# Fitting a nanobody to ribosomal protein uL30

How does a binder grip helices whose small, nonpolar side chains lie among charged ones? It must cover the greasy surface closely without burying a charge unpartnered. That is the problem posed by this site on large ribosomal subunit protein uL30 from a Chloroflexota bacterium.

Target: MPELQIRQTKSMIGAKQGQRRTLAALGLGSIGRESVRPDTSDVRAMVAVVQHLVEVKQGNSEGDNV

Starting nanobody: QVQLQESGGGTVQPGGSLKLSCSAAPEILRNAVLTGWFRQAPGQEREFVAGIANEGGSTYYADSVKGRFTISRDNAMNAVYLQMNSVKAEDTAVYYCAALEVVERGGRYPYITYWGQGTQVTVSS

The predicted pose of the binder on its target:
Amino acid sequence: MPELQIRQTKSMIGAKQGQRRTLAALGLGSIGRESVRPDTSDVRAMVAVVQHLVEVKQGNSEGDNV
Amino acid sequence: QVQLQESGGGTVQPGGSLKLSCSAAPEILRNAVLTGWFRQAPGQEREFVAGIANEGGSTYYADSVKGRFTISRDNAMNAVYLQMNSVKAEDTAVYYCAALEVVERGGRYPYITYWGQGTQVTVSS
Repeated sequence: MPELQIRQTKSMIGAKQGQRRTLAALGLGSIGRESVRPDTSDVRAMVAVVQHLVEVKQGNSEGDNV
Repeated sequence: QVQLQESGGGTVQPGGSLKLSCSAAPEILRNAVLTGWFRQAPGQEREFVAGIANEGGSTYYADSVKGRFTISRDNAMNAVYLQMNSVKAEDTAVYYCAALEVVERGGRYPYITYWGQGTQVTVSS
């Protein structure tokens, strides 16, 4: 099952309201926070909105591992 | 009341061009963080194609379409467009206009995606 590992790497200071809401929807909000989400088209669209603030790795969950 | 409506689909030759349009309700455009296009080919899951941010107008593309497709928006017409150039057989799919809204509910931030009904694009010689 494909999943995305998302880590916020930059502050949302100066970010637009939509970007801050999008970070929150991804389970983020501060530098260093990490979240795991399904690799779905909706999630990828949200990542695109905040792509300048996050790092993304596509990982497999092998029983919740690689 | 239809909130998002696609038009412009059809049959196009490989290497050709086609322009899709999406008419969106003003409420949808006002509330969304992103408006854009997704597609679904037979037997495959729906995939993100392109999007345009409601704030600032930044554009985003799937790797499979970068350099070939261009998304744009006309705020006066409440419309979003997808210019498809250099189309390939793999671009054959139903294309959906969509708007993504993030809402706040009880300290959580769920998202809602509003979908159009879809328009067929077929790349065939």

Every structure and binding effect described here is predicted by computation, not measured. Numbering runs sequentially along each chain, without an antibody scheme. Each round makes replacements in the template, the best nanobody so far.

## Round 1: Ser58→Asn, Leu100→Ile, Val102→Ile

In CDR3, Leu100 touches target Met46, while Val102 touches Ala25 and Arg21, hydrogen-bonding to the latter through its backbone. What do two isoleucines do, alongside asparagine for CDR2's Ser58, which has no steady partner?

Result: The variant is far superior by the score and becomes the template. Ile100 adds target Asp42, Ile102 adds Thr22, and Asn58 grazes Lys16 and Gln19. Fuller packing probably helps, though no single replacement can be credited.

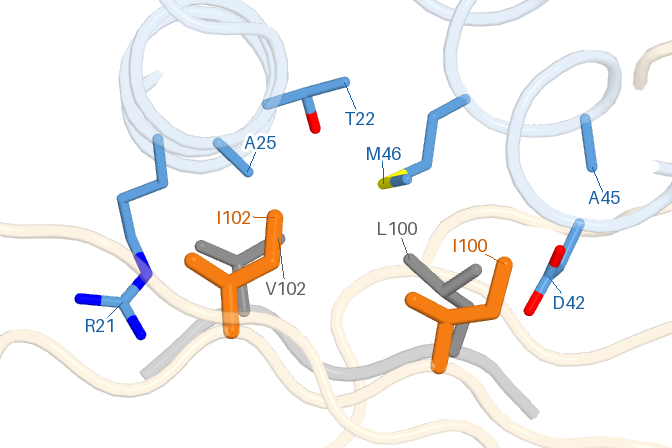
Val102→Ile and Leu100→Ile near target Thr22 and Met46, with old side chains gray, new ones orange and target residues blue. Each close-up shows one of several predicted models, with close polar atoms joined by dashes; some don't hold up in repeat predictions, and the text doesn't count them.

## Round 2: Leu34→Phe, Ile102→Leu

CDR1's Leu34 rests on target Ala45 and Val49, and Ile102 on Arg21, Thr22 and Ala25. What follows from a ring at one and shifted branching at the other?

Result: By the score, this is far inferior. Phe34 keeps its partners, but Leu102 trades Arg21 and Thr22 for Ala24, losing the backbone hydrogen bond. Shape may matter here as much as greasiness.

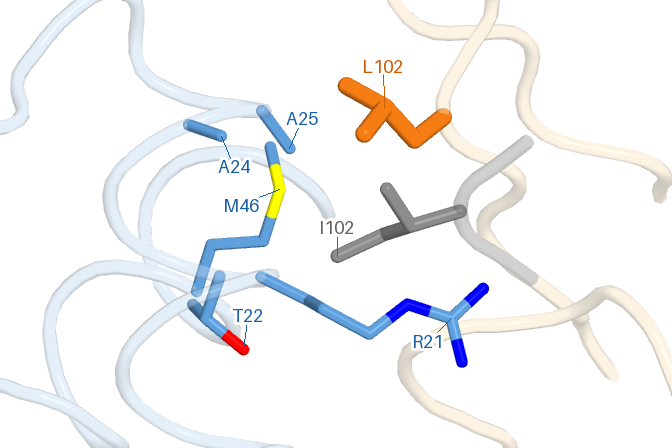
Ile102→Leu beside target Arg21, Thr22, Ala24 and Ala25.

## Round 3: Tyr60→Met, Tyr111→Lys

CDR2's Tyr60 covers target Ala48 and Val49, and CDR3's Tyr111 covers Met46. How do flexible chains compare with these rings?

Result: They are far inferior by the score. The pose shifts, Met60 keeps only Ala48, and Lys111 leaves Met46 for a salt bridge with Asp42. The charge pair apparently cannot repay the lost packing.

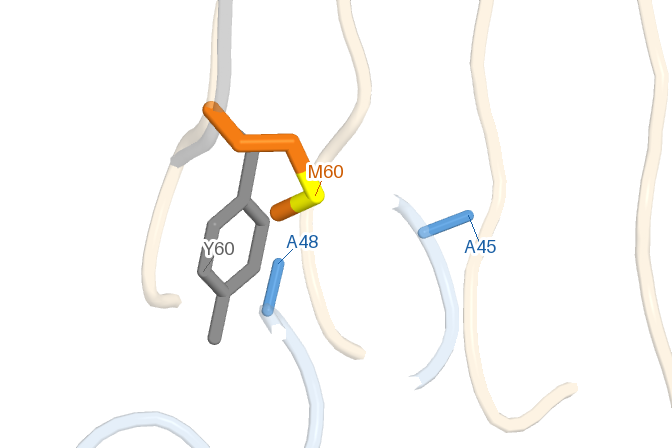
Tyr60→Met near target Ala45 and Ala48, with the old binder laid onto the new pose.

## Round 4: Tyr109→Asp, Tyr111→Arg

Tyr109 in CDR3 lies against target Ala24 and Ala25, and Tyr111 against Met46. What happens when both become charged?

Result: The design is far inferior by the score. Arg111 pairs with Asp42 and retains Met46, but Asp109 has no steady contact. A short carboxylate is probably poor cover for alanines.

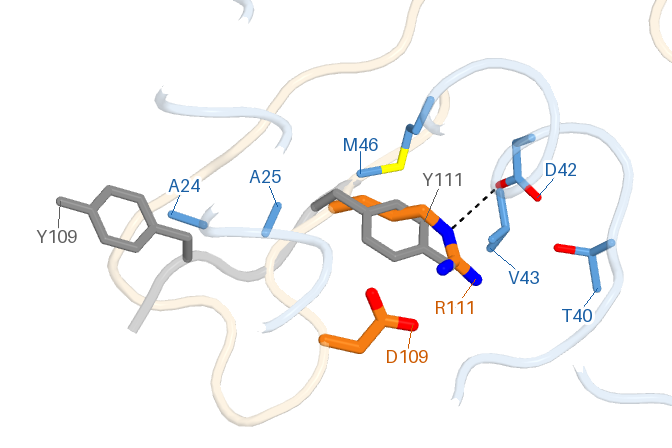
Tyr111→Arg and Tyr109→Asp near target Ala24, Ala25, Asp42 and Met46.

## Round 5: Pro110→Tyr, Tyr111→His

Pro110 has no lasting target contact, and Tyr111 meets Met46. How do tyrosine and histidine fare there?

Result: Superior by the score, this pair joins the template. His111 keeps Met46 and hydrogen-bonds to Asp42, Tyr110 brushes Ala25, and the binder's Tyr109 gains Arg21. Histidine plausibly serves both polar and nonpolar neighbors, though removing proline may also help.

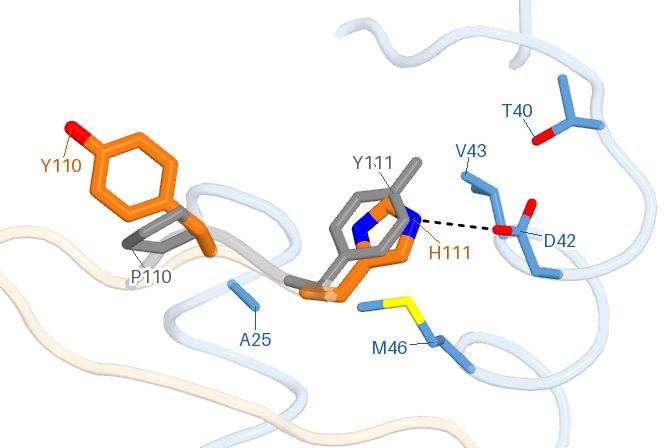
Tyr111→His and Pro110→Tyr near target Ala25, Asp42 and Met46.

## Round 6: Ile100→Val, His111→Lys

Ile100 and His111 both contact target Asp42 and Met46. What comes of shortening one and charging the other?

Result: The outcome is far inferior by the score, and no reliable binding pose emerges. Both replacements may loosen the hold around Met46.

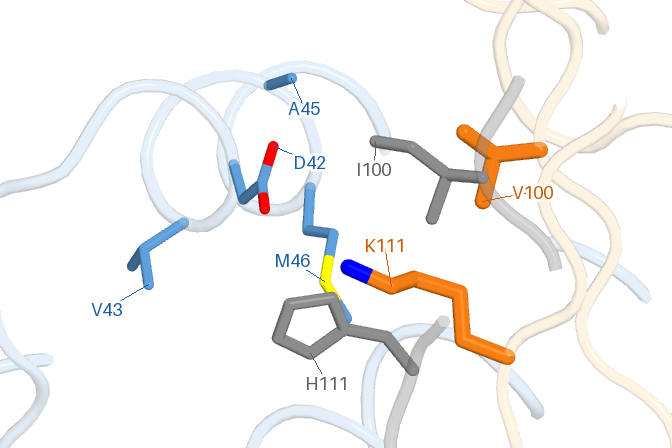
His111→Lys and Ile100→Val near target Asp42 and Met46.

## Round 7: Ile100→Arg, His111→Val

What if the same pair, beside target Asp42 and Met46, carries the positive charge at 100 instead?

Result: This too is far inferior by the score, with its placement uncertain. Valine cannot reproduce histidine's hydrogen bond, and arginine may be hard to bury.

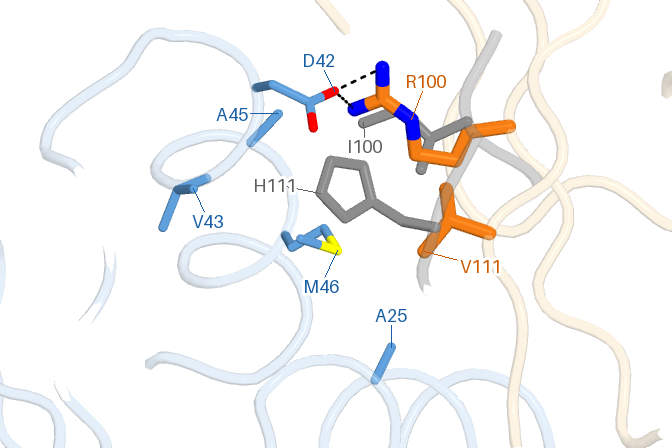
Ile100→Arg and His111→Val near target Asp42, Ala45 and Met46.

## Round 8: Val33→Ser, Glu55→Trp, Tyr110→Lys

CDR2's Glu55 touches target Lys16 and hydrogen-bonds to the Gln17 and Gly18 backbone. CDR1's Val33 skims Gly18 and Thr22, and Tyr110 skims Ala25. What does changing all three do?

Result: The variant is about level by the score, so the template stays. Trp55 lies against Lys16, Gly18, Gln19 and Val49, perhaps offsetting the lost hydrogen bonds. Ser33 has no steady partner, and Lys110 remains peripheral.

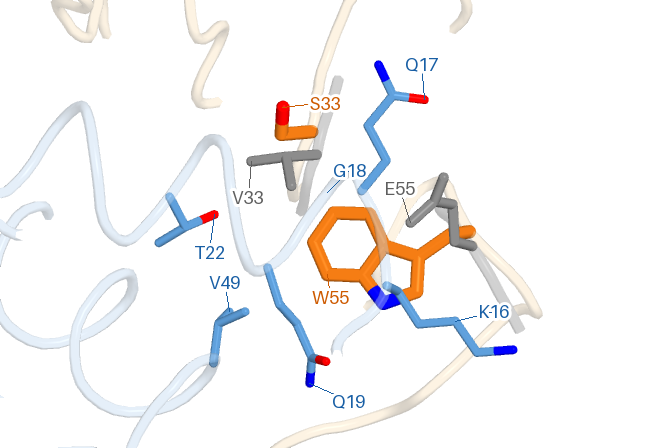
Glu55→Trp and Val33→Ser near target Lys16, Gly18, Gln19 and Val49.

## Round 9: Asn58→Gln, Ile102→Asp, Tyr110→Gln

Ile102 sits against target Arg21, Thr22 and Ala25, while Asn58 grazes Lys16 and Gln19, and Tyr110 grazes Ala25. How does a more polar set compare?

Result: It is far inferior by the score, although Asp102 forms a salt bridge with Arg21 and Gln58 hydrogen-bonds to Lys16. Position 102 loses Thr22 and its backbone bond, suggesting that fit outweighs charge pairing.

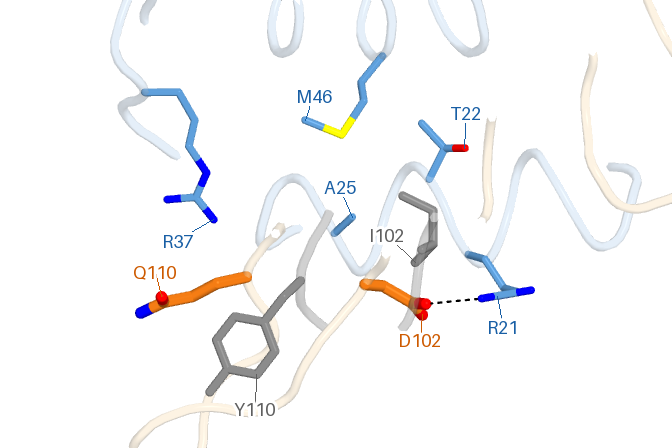
Ile102→Asp and Tyr110→Gln near target Arg21, Thr22 and Ala25.

## Round 10: Tyr109→Leu, His111→Trp

Tyr109 spans target Arg21, Ala24 and Ala25, while His111 engages Asp42 and Met46. What do leucine and a larger ring bring?

Result: The pair is inferior by the score. Leu109 keeps the same partners, and Trp111 preserves the hydrogen bond while adding Ala25 and Val43. These contacts do not explain the decline.

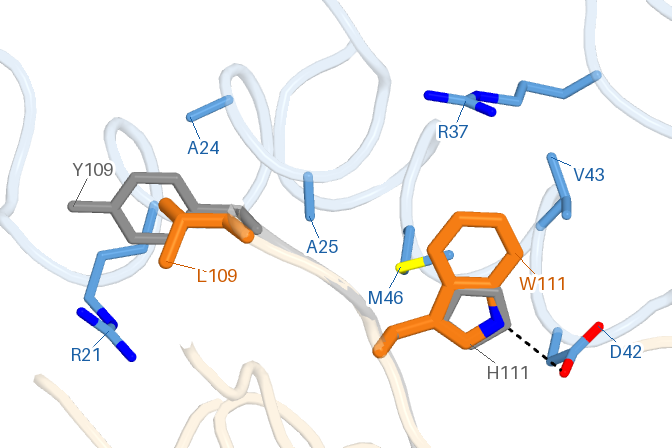
His111→Trp and Tyr109→Leu near target Ala25, Asp42, Val43 and Met46.

## Round 11: Asn58→Trp, Tyr60→Trp, Ile102→Glu

Asn58 lies lightly by target Lys16 and Gln19, Tyr60 covers Ala48 and Val49, and Ile102 adjoins Arg21. What about two tryptophans and an acid?

Result: Far inferior by the score, the variant has no dependable pose. Crowding in CDR2 or charge at 102 could be responsible.

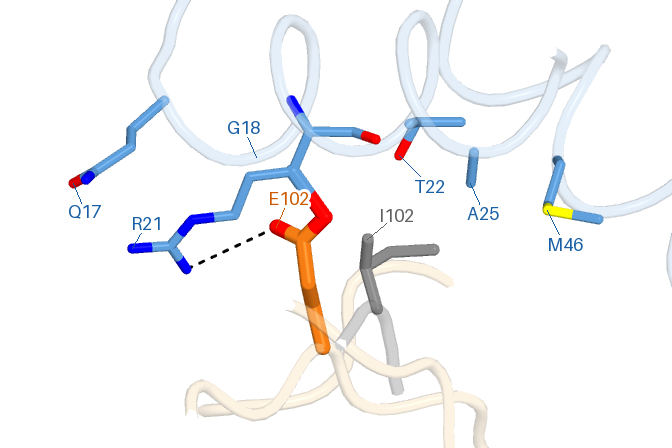
Ile102→Glu near target Arg21, Thr22 and Ala25.

## Round 12: Tyr60→Phe, Ile102→Phe, Tyr110→His

Tyr60 meets target Ala48 and Val49, Ile102 fits against Thr22, and Tyr110 brushes Ala25. How does a new ring at each fare?

Result: The combination is far inferior by the score and cannot be placed with confidence. Phenylalanine may be too bulky at 102, though its effect is not isolated.

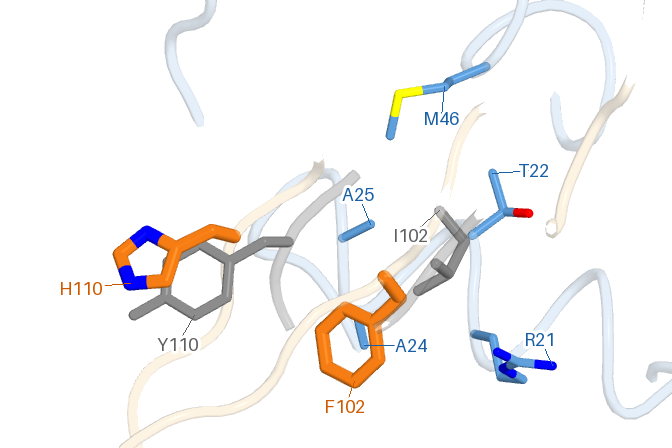
Ile102→Phe and Tyr110→His near target Arg21, Thr22 and Ala25.

## Round 13: Leu34→Phe, Val103→Arg

Leu34 contacts target Ala45 and Val49, while CDR3's Val103 only grazes Arg21. What does enlarging both do?

Result: By the score it is inferior. The partners are unchanged, leaving the cause unclear, although Phe34 also features in the decline of round 2.

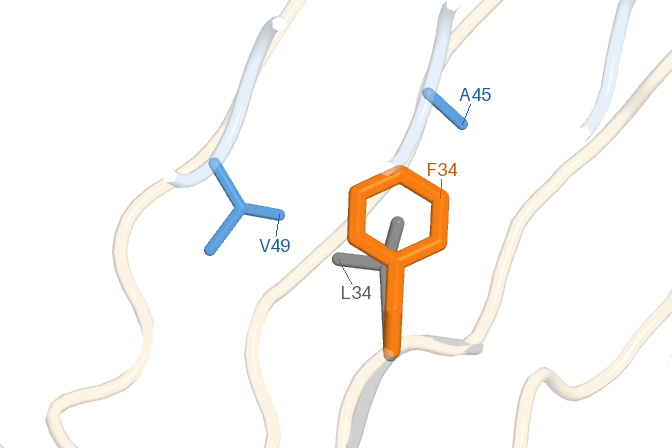
Leu34→Phe beside target Ala45 and Val49.

## Round 14: Tyr60→Asn, Ile100→Lys, Thr113→Ala

Tyr60 covers target Ala48 and Val49, Ile100 meets Asp42 and Met46, and CDR3's Thr113 hydrogen-bonds to Asp42. What follows from changing their polarity?

Result: The design is far inferior by the score, with no trustworthy pose. Losing two nonpolar surfaces and a hydroxyl probably contributes.

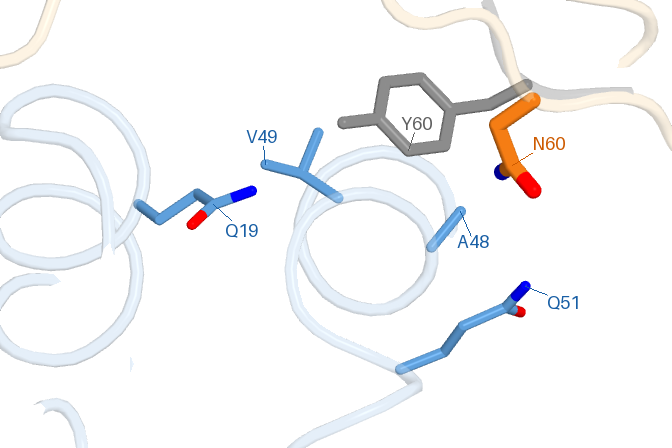
Tyr60→Asn near target Ala48 and Val49, with the variant laid onto the earlier design's pose.

## Round 15: Ile100→Val, Ile102→Val, Thr113→Gln

The isoleucines reach target Met46 and Thr22, respectively, and Thr113 bonds to Asp42. What happens when they shrink and it lengthens?

Result: Its pose unresolved, the variant is far inferior by the score. Val102 docks in the starting design, so suspicion falls more on the other replacements.

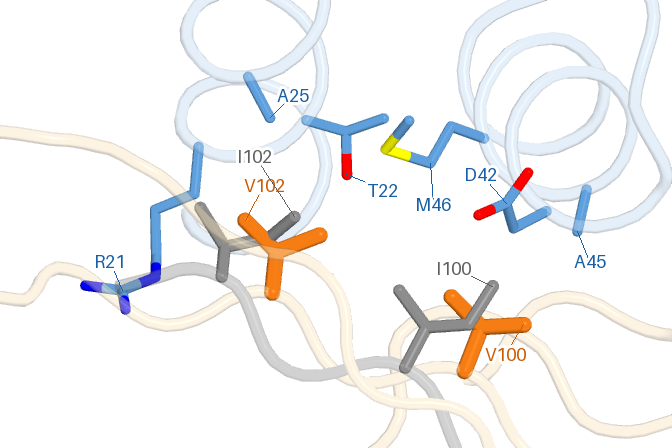
Ile102→Val and Ile100→Val near target Thr22, Asp42 and Met46.

## Round 16: Ile100→Thr, Tyr110→Ile

Ile100 touches target Asp42 and Met46, and Tyr110 skims Ala25. How do threonine and isoleucine compare?

Result: They prove far inferior by the score. Thr100 keeps only Met46, Ile110 stays marginal, and the binder's Tyr109 loses Arg21. Threonine branches like isoleucine but probably fills too little space.

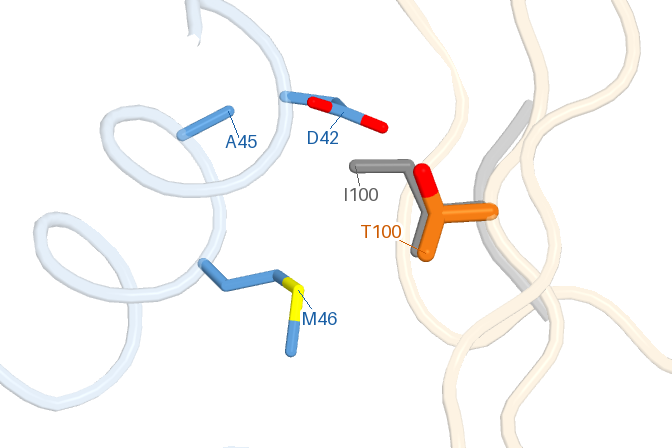
Ile100→Thr beside target Asp42, Ala45 and Met46.

## Round 17: Ile102→Tyr, Tyr110→Val, Thr113→Lys

Ile102 adjoins target Arg21, Thr22 and Ala25, Tyr110 brushes Ala25, and Thr113 bonds to Asp42. What do tyrosine, valine and lysine offer?

Result: The trio is far inferior by the score and finds no convincing pose. As in round 12, a ring at 102 may not fit.

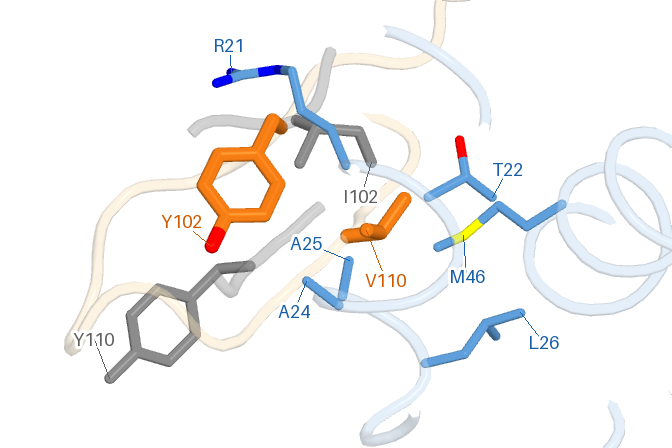
Ile102→Tyr and Tyr110→Val near target Arg21 and Ala25, with the variant laid onto the earlier design's pose.

## Round 18: Tyr60→Lys, Ile100→Thr

Tyr60 rests on target Ala48 and Val49, and Ile100 on Asp42 and Met46. What if both turn more polar?

Result: The variant is far inferior by the score, its docking uncertain. Thr100 still docks in round 16, which hints that Lys60 adds to the harm.

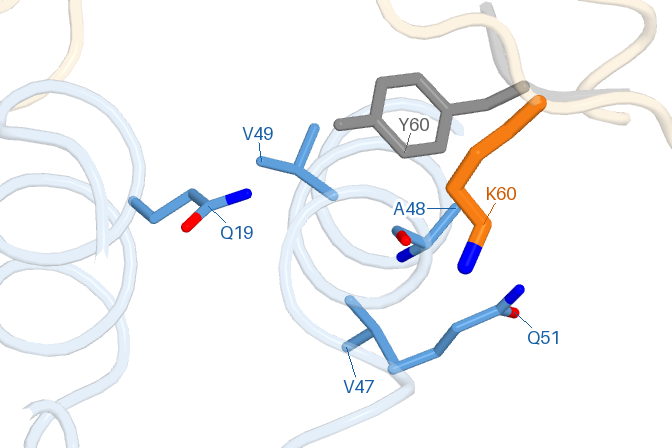
Tyr60→Lys near target Ala48 and Val49, with the variant laid onto the earlier design's pose.

## What this target wants

The best design comes from round 5 and carries Ser58→Asn, Leu100→Ile, Val102→Ile, Pro110→Tyr and Tyr111→His. It is far superior to the start by the score, with a confidently predicted interface.

Final nanobody: QVQLQESGGGTVQPGGSLKLSCSAAPEILRNAVLTGWFRQAPGQEREFVAGIANEGGNTYYADSVKGRFTISRDNAMNAVYLQMNSVKAEDTAVYYCAAIEIVERGGRYYHITYWGQGTQVTVSS

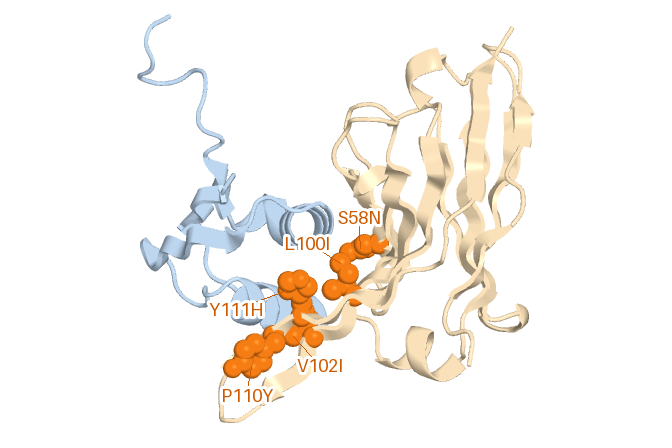
The final complex, with the target pale blue, the binder pale orange and side chains that differ from the start as orange spheres.

The predictions favor close nonpolar packing on the helices: binder Ile100 on target Met46, Ile102 on Arg21, Thr22 and Ala25, and Tyr109 on Arg21, Ala24 and Ala25. Binder Leu34, Tyr60 and framework Phe38 and Phe48 together cover target Ala45, Ala48 and Val49.

For target Asp42, they favor compact hydrogen-bonding partners, His111 and Thr113. Binder Glu55 bonds to the target backbone at Gln17 and Gly18, though this position appears more tolerant, as do 33 and 110.

Since replacements always come in groups, individual preferences remain inferences. The predictions argue against smaller or charged residues at 100, rings or acids at 102, phenylalanine at 34, losing Tyr60, and trading packing for a salt bridge.